The target is the bacterial FAD assembly factor SdhE.

Target sequence: MPQPETSERRKRLLHRSRYRGCLEADILLGRFAAAHLPAFDDRLLDQFEALLEEPDVDILAWVTGRLPVPARHDNDVMHLLRRFRPAG

Starting nanobody, numbered sequentially along the chain: EVQLVESGGGQVETGGSLRLSCQASGSLSDIDLLAWFRQRPGKEREFVATIMLETGRTTYGSSVKGRFTISRDNAKSTVYLQMNSLKPEDTAVYYCYAILSDSPSWGQGTQVTVSS

Folding the sequences together gives this model.
Amino acid sequence: MPQPETSERRKRLLHRSRYRGCLEADILLGRFAAAHLPAFDDRLLDQFEALLEEPDVDILAWVTGRLPVPARHDNDVMHLLRRFRPAG
Amino acid sequence: EVQLVESGGGQVETGGSLRLSCQASGSLSDIDLLAWFRQRPGKEREFVATIMLETGRTTYGSSVKGRFTISRDNAKSTVYLQMNSLKPEDTAVYYCYAILSDSPSWGQGTQVTVSS
């Protein structure tokens, strides 16, 4: 089956970001995806999709700096996500 | 939030060139991502090009790759879209888009019209 069009991929990733079942993750990842996914190419979409496979507790710990970012996620998407947090 | 002002739009013949400018209200070093989008007549707004301002890494939509180049001038707080080999299907309102931390911002848009 050919890969879905990028527009459909972005819609699916946005849905996965908004409806994770953890309020803090839903808000952070949902808002991040809404702002960023329209401007991502396939490489950045690959990085974001791989991140969404991780447990919410790990993602939040990496973003807040409570745990070091693992090498597999030390990329443009993680950098953008860590800067995306609201000021304070 | 960042304010964005586009300029450089206008009318040009097929095969011609234009350079669009997007001037940001603050330092480009504060902006994480800046992108150009366009809205062609009767179509949804679509991605054209992106620059990640910390790394300088750029990406392009498939329909413009090889013809358009995104670049920046930090001293002027400005990002450019150089549009070469223009075609009538490039006729659109072009919008600058930027994300500063959690705050996305849109410019008001600049019209590009490519005549046959």

All structures and binding outcomes here are predictions from computer models of the complex, not measurements.

The first candidate put leucine in place of the binder's Met52 in CDR2 and proline in place of Ser101 in CDR3. Met52 had rested against target Leu44 and Asp76, and Ser101 had hydrogen-bonded to the backbone of target Arg85. Computed binding went up, and this became the baseline. Leu52 kept the Asp76 contact, while Pro101 lay against Arg83 and Arg85 and bonded to the latter backbone to backbone. Proline may have stiffened the loop in a useful shape, although binder Asp102 lost its packing on target Phe84 and Pro86, and either swap could explain the gain.

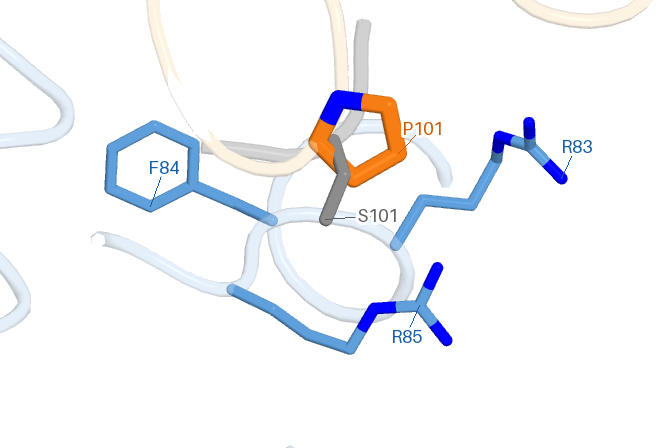
Proline in place of Ser101 near target Arg83, Phe84 and Arg85, with the old side chain gray, the new one orange and target residues blue. These views use one predicted model apiece and draw its polar contacts as dashes; the text counts only contacts that most of the models share.

Next came isoleucine in place of Ser29 in CDR1, which grazed target Arg83, and leucine in place of Ile99 in CDR3, which packed against target Ala35 and His36. Predicted affinity was far lower, and the baseline stayed. No reliable binding pose emerged, so the cause could not be traced.

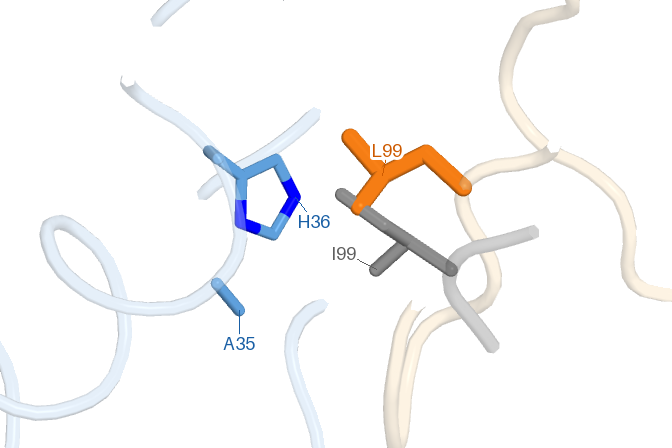
Leucine in place of Ile99, with target Ala35 and His36.

Histidine in place of Glu54 in CDR2 was paired with valine in place of Ile99. Glu54 had both touched and hydrogen-bonded to target His79, while Ile99 sat on Ala35 and His36. Predicted binding was essentially unchanged, and neither swap was kept. His54 still leaned on His79 without the hydrogen bond, and Val99 reached the same partners as isoleucine. That bond and the extra carbon both seemed dispensable.

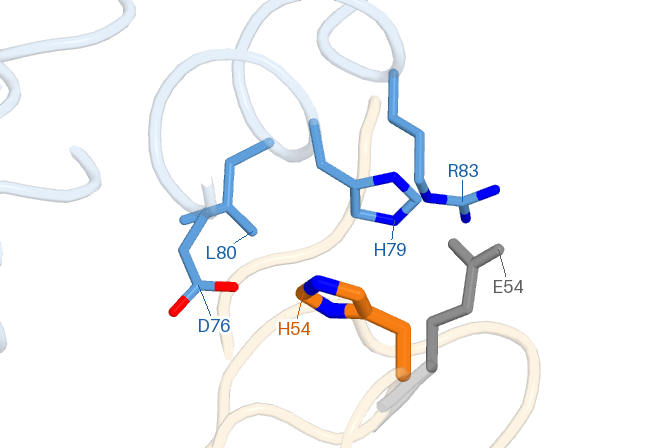
Histidine in place of Glu54, with target Asp76, His79, Leu80 and Arg83.

Another candidate carried phenylalanine in place of Leu52, which touched target Asp76, and serine in place of Arg57 in CDR2. The arginine formed a salt bridge with Asp76 but also lay near the like charge of target Arg43. This design was predicted to bind much more weakly and was dropped. Phe52 reached target Leu44 and Leu80, Ser57 made no lasting contact, and binder Ile99 slipped off target Ala35. The new hydrophobic packing apparently could not make up for what was lost.

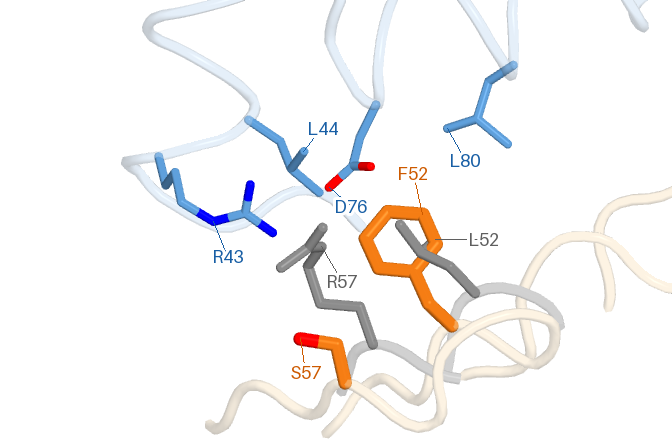
Phenylalanine in place of Leu52 and serine in place of Arg57, with target Arg43, Leu44, Asp76 and Leu80.

Glycine in place of Arg57, the partner of target Asp76, was then combined with phenylalanine in place of Tyr97 in CDR3, which hydrogen-bonded to the backbone of target Ala35. Computed binding fell sharply, leaving the baseline as it was. The complex could not be modeled with confidence. Each swap removed a polar group that had engaged the target, and either loss may have mattered.

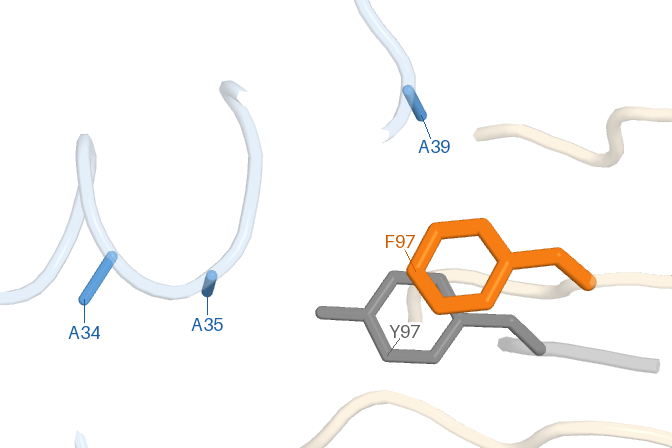
Phenylalanine in place of Tyr97, with target Ala34, Ala35 and Ala39.

In CDR1, histidine in place of Asp32 came with tyrosine in place of Leu33. Asp32 had formed a salt bridge with target Arg83, and Leu33 had nestled against target Ala39 and Phe40. By the score the candidate was far inferior, and it was set aside. It had no trustworthy pose, but losing the charge pair or crowding a leucine-sized space would be plausible causes.

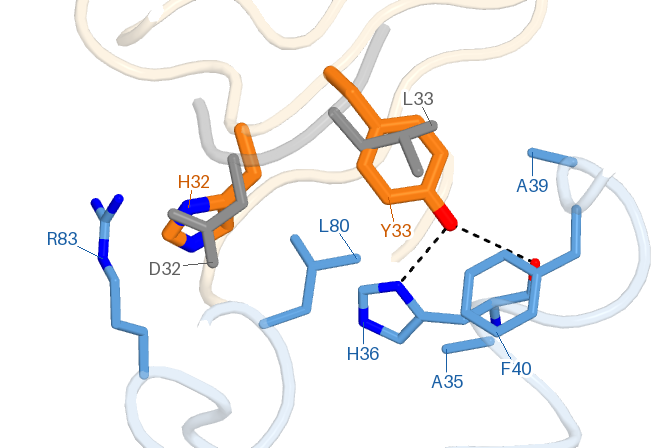
Tyrosine in place of Leu33 and histidine in place of Asp32, with target Ala35, His36, Ala39, Phe40, Leu80 and Arg83.

Valine in place of Ile99 returned, now with glycine in place of Ser103 in CDR3. Ile99 contacted target Ala35 and His36, whereas Ser103 had no regular partner. Predicted binding was improved, and both swaps entered the baseline. Val99 held the same contacts and Gly103 made none, but neighboring Pro104 settled onto target Ala35. Glycine allows backbone angles that other residues disfavor, so the loop may have relaxed, though its effect was not separated from valine's.

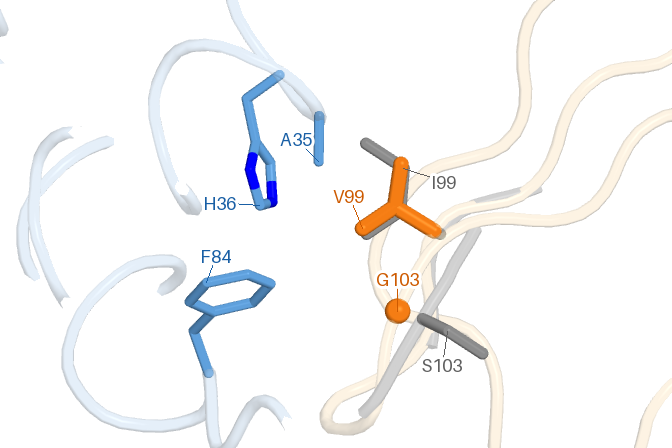
Valine in place of Ile99 and glycine in place of Ser103, with target Ala35, His36 and Phe84.

The following candidate had proline in place of Ser29, at the fringe of target Arg83, and phenylalanine in place of Tyr97, the hydrogen-bond partner of target Ala35. Its predicted affinity was much lower, so it was discarded. Pro29 still only brushed Arg83, while Phe97 lay against target Ala39 with no hydroxyl to offer Ala35. The missing bond was the likelier cause, although proline could also have strained CDR1.

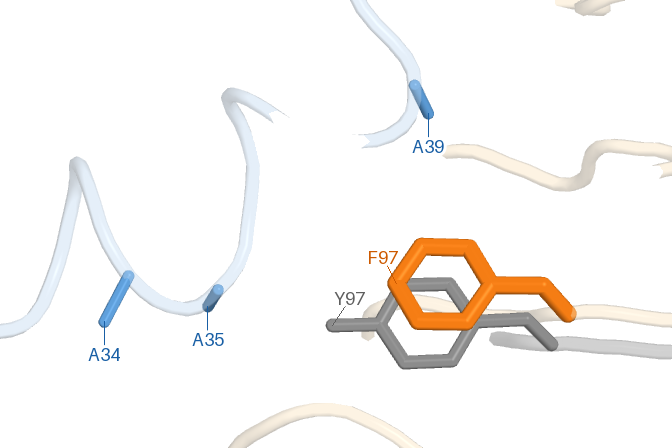
Phenylalanine in place of Tyr97, beside target Ala34, Ala35 and Ala39.

Tyrosine in place of Arg57 was tried with leucine in place of Pro101. Arg57 had touched target Arg43 and paired with Asp76, and Pro101 had made the backbone bond to target Arg85. Computed binding went down, and the baseline held. Tyr57 hydrogen-bonded to target Asp41 and Arg43 and packed against Arg43 and Leu44. Leu101 met target Arg83 and Phe84 but lost the backbone bond, a cost that may have outweighed tyrosine's new contacts.

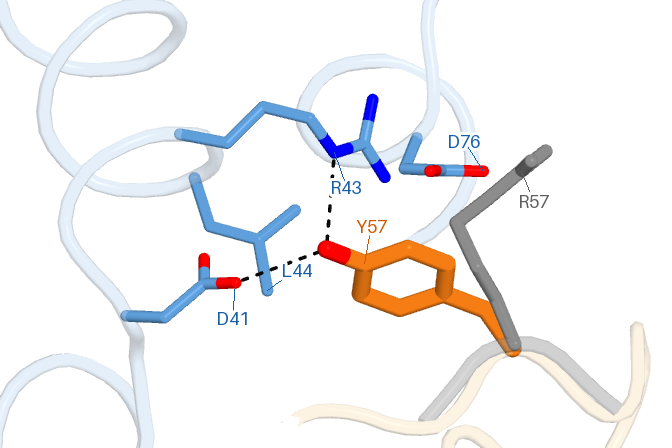
Tyrosine in place of Arg57, with target Asp41, Arg43, Leu44 and Asp76.

Glutamate in place of Pro101 and glutamate in place of Asp102 followed. Pro101 was bonded to target Arg85, while Asp102 only skimmed Arg85, Pro86 and Ala87. The pair was predicted to bind more weakly and was not retained. Glu101 preserved the backbone bond and Glu102 stayed peripheral, neither forming a salt bridge. The contacts did not explain the decline, though losing proline's rigidity might.

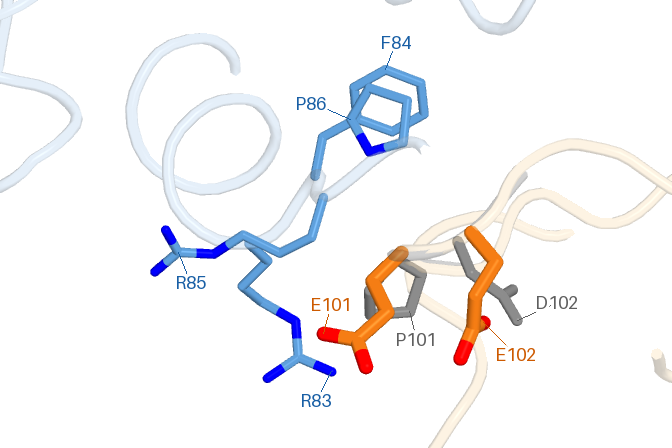
Glutamate in place of both Pro101 and Asp102, with target Arg83, Phe84, Arg85 and Pro86.

Two earlier swaps were then brought together: histidine in place of Glu54, which bonded to target His79, and tyrosine in place of Arg57, which sat against target Asp76 and Arg43. This candidate was predicted to bind more tightly and became the baseline. His54 rested on His79, while Tyr57 hydrogen-bonded to Asp41 and Arg43 and packed against both of them and Leu44. A neutral ring with a hydroxyl probably suited this mixed patch better than a positive charge beside Arg43. Histidine's earlier neutral showing pointed toward tyrosine as the contributor, but neither was tested alone.

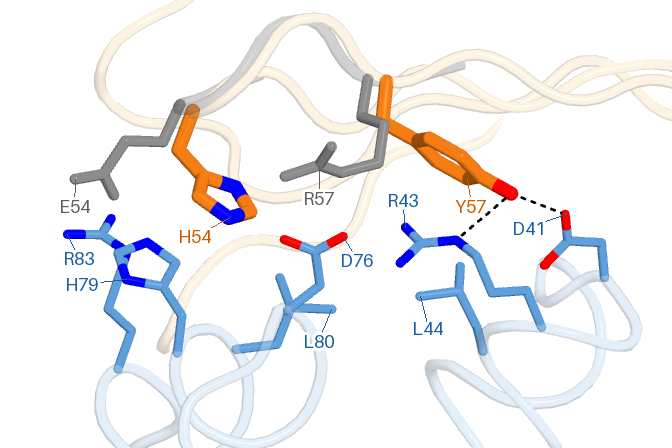
Tyrosine in place of Arg57 and histidine in place of Glu54, with target Asp41, Arg43, Leu44, Asp76, His79, Leu80 and Arg83.

Tryptophan in place of Asp32 was joined by threonine in place of Tyr57. Asp32 had touched target Leu80 and paired with Arg83, and Tyr57 had spanned target Asp41, Arg43 and Leu44. Predicted binding was greatly reduced, and the baseline stood. Trp32 lay against Arg83 and Phe84 without a salt bridge, Thr57 scarcely reached the target, and binder Thr59 lost its hydrogen bond to Asp41. Added bulk seemed a poor substitute for these polar links.

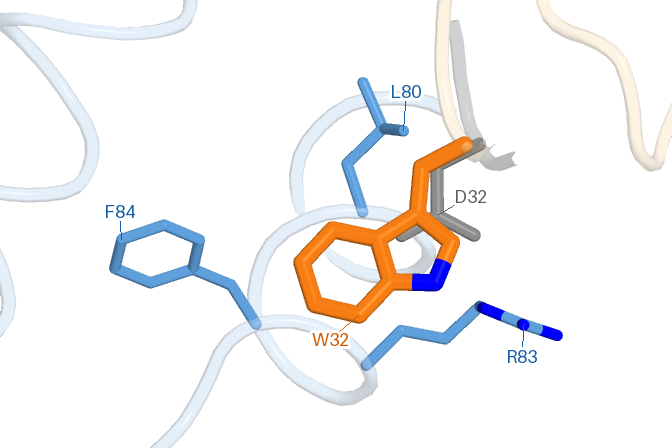
Tryptophan in place of Asp32, with target Leu80, Arg83 and Phe84.

Within CDR3, valine in place of Tyr97 accompanied aspartate in place of Pro101. The old residues had bonded to the target backbone at Ala35 and Arg85, respectively, and Pro101 also touched Arg83. Computed binding dropped steeply, and the swaps were abandoned. No dependable pose was found, perhaps because both of the loop's attachment points were disturbed at once.

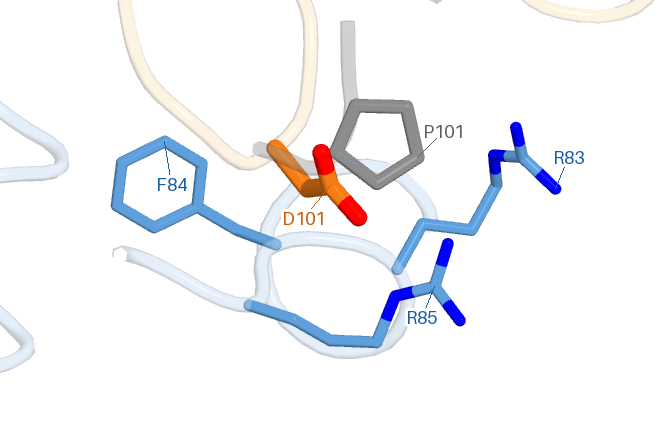
Aspartate in place of Pro101, overlaid on the baseline's pose, with target Arg83, Phe84 and Arg85.

Phenylalanine in place of Tyr97 appeared again, with serine in place of Pro104. Both original residues engaged target Ala35, by a hydrogen bond and by packing, respectively. The result was inferior by the score and was not carried forward. Phe97 only grazed Ala35, Ser104 had no stable contact, and binder His54 left target His79. A looser hold on Ala35 was the probable reason.

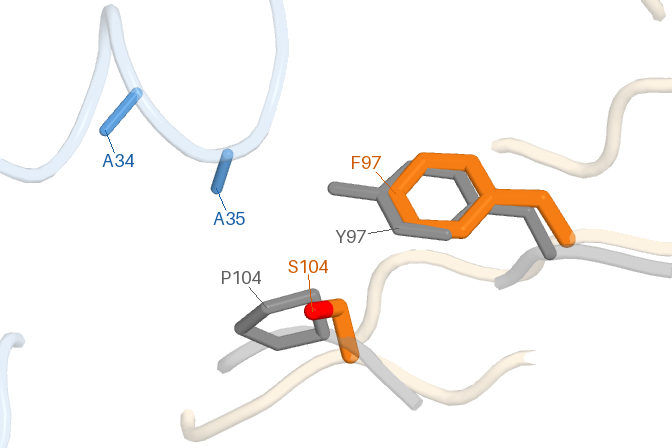
Phenylalanine in place of Tyr97 and serine in place of Pro104, with target Ala34 and Ala35.

A further candidate used glutamine in place of Ser29, which brushed target Arg83, and histidine in place of Leu52, which packed against target Leu44 and Asp76. Predicted affinity was far lower, so the baseline remained. Gln29 found no partner, and His52 made only glancing contact with Leu44 and Leu80. Binder Leu33 lost target Ala39 and Phe40, and binder Thr50 lost its bond to the Ala39 backbone. A polar ring near those leucines may have unsettled the surrounding interface.

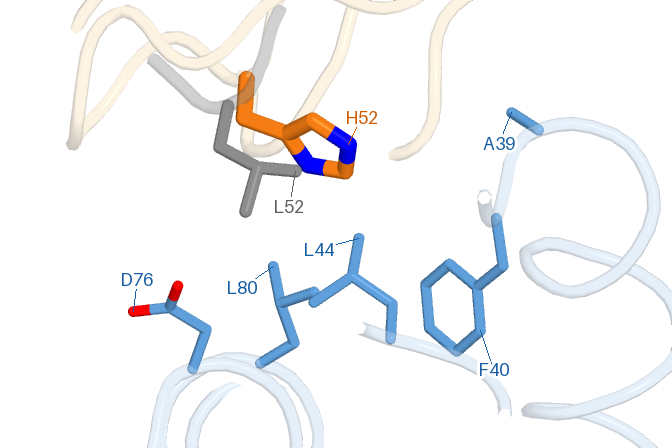
Histidine in place of Leu52, with target Ala39, Phe40, Leu44, Asp76 and Leu80.

Glutamine in place of Tyr57 and valine in place of Tyr97 replaced the rings that bonded to target Asp41 and Arg43 and to target Ala35, respectively. Computed binding went down heavily, and neither swap survived. Gln57 hardly met the target, Val97 touched Ala39, and the binder shifted, pulling its Leu33 off Ala39 and Phe40 and its Phe37 off Pro38. The tyrosines had probably helped fix its orientation.

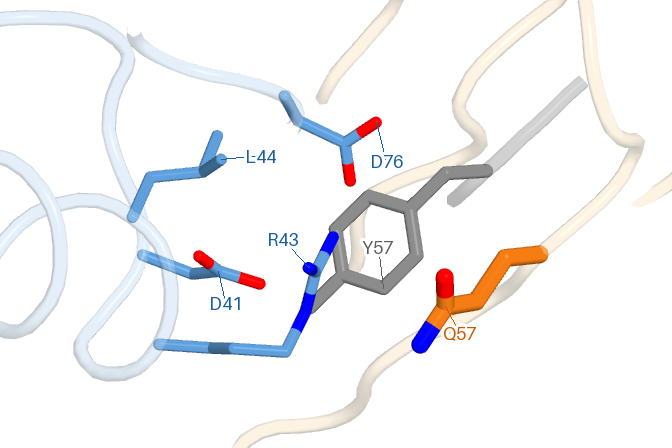
Glutamine in place of Tyr57, with target Asp41, Arg43, Leu44 and Asp76.

Tyrosine in place of Asp32 was tested with valine in place of the binder's own Ala35, both in CDR1. Asp32 had contacted target Leu80 and formed the Arg83 salt bridge, while the alanine lightly touched target Ala39. Predicted binding was severely reduced, and the baseline was kept. With no credible pose, the lost charge could not be distinguished from possible crowding by valine.

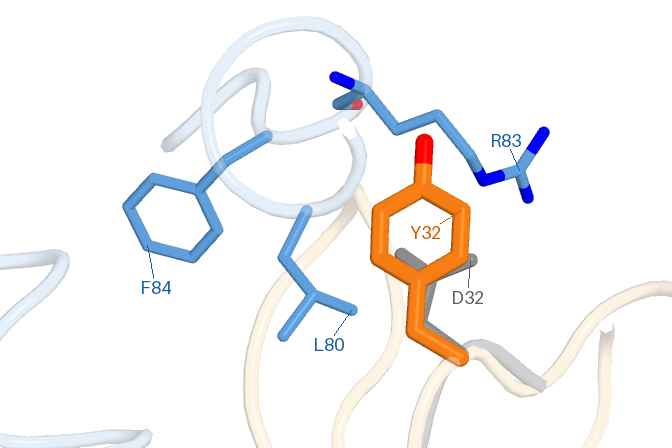
Tyrosine in place of Asp32, overlaid on the baseline's pose, with target Leu80, Arg83 and Phe84.

The best design overall was the baseline carrying Leu52, His54, Tyr57, Val99, Pro101 and Gly103. It had a confidently modeled interface and was predicted to bind far more tightly than the starting nanobody.

Final sequence: EVQLVESGGGQVETGGSLRLSCQASGSLSDIDLLAWFRQRPGKEREFVATILLHTGYTTYGSSVKGRFTISRDNAKSTVYLQMNSLKPEDTAVYYCYAVLPDGPSWGQGTQVTVSS

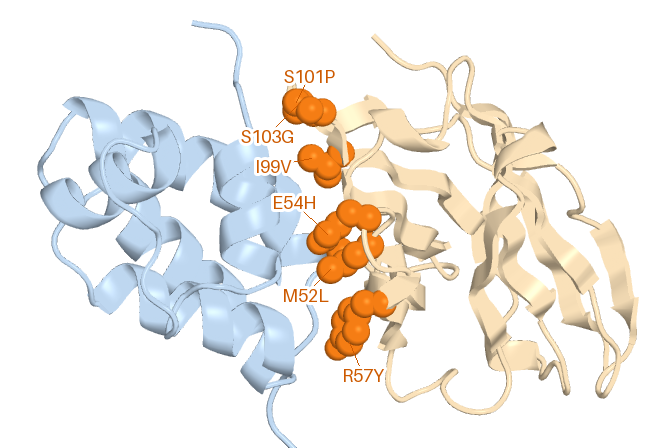
The whole final complex, with the target pale blue, the binder pale orange and side chains that differ from the start as orange spheres.

For SdhE, the predictions favored a snug nonpolar contact surrounded by well-placed polar links. Binder Leu33 and framework Phe37 and Phe47 gathered around target Ala39, whose backbone bonded to binder Thr50. Nearby, binder Tyr97 supplied a hydroxyl to the backbone of target Ala35, with compact Val99 and Pro104 packed alongside. Opposite target Arg83 the preference was for an acidic residue, Asp32, and beside target Arg85 for Pro101 with its backbone bond. In CDR2, the favored arrangement placed leucine at 52 against target Leu44 and tyrosine at 57 across Asp41 and Arg43, supported by Thr59. Position 54 accepted histidine or glutamate against target His79, and glycine suited position 103.

The predictions argued against removing the Tyr97 hydroxyl, putting rings at binder positions 32 or 52, using small or neutral non-aromatic residues at 57, and replacing Pro101. Every candidate that changed Ser29 also had much lower computed binding, despite that residue's marginal contact. Because swaps always came in pairs, these warnings were best supported where the same loss recurred with different partners, as at Asp32 and Tyr97.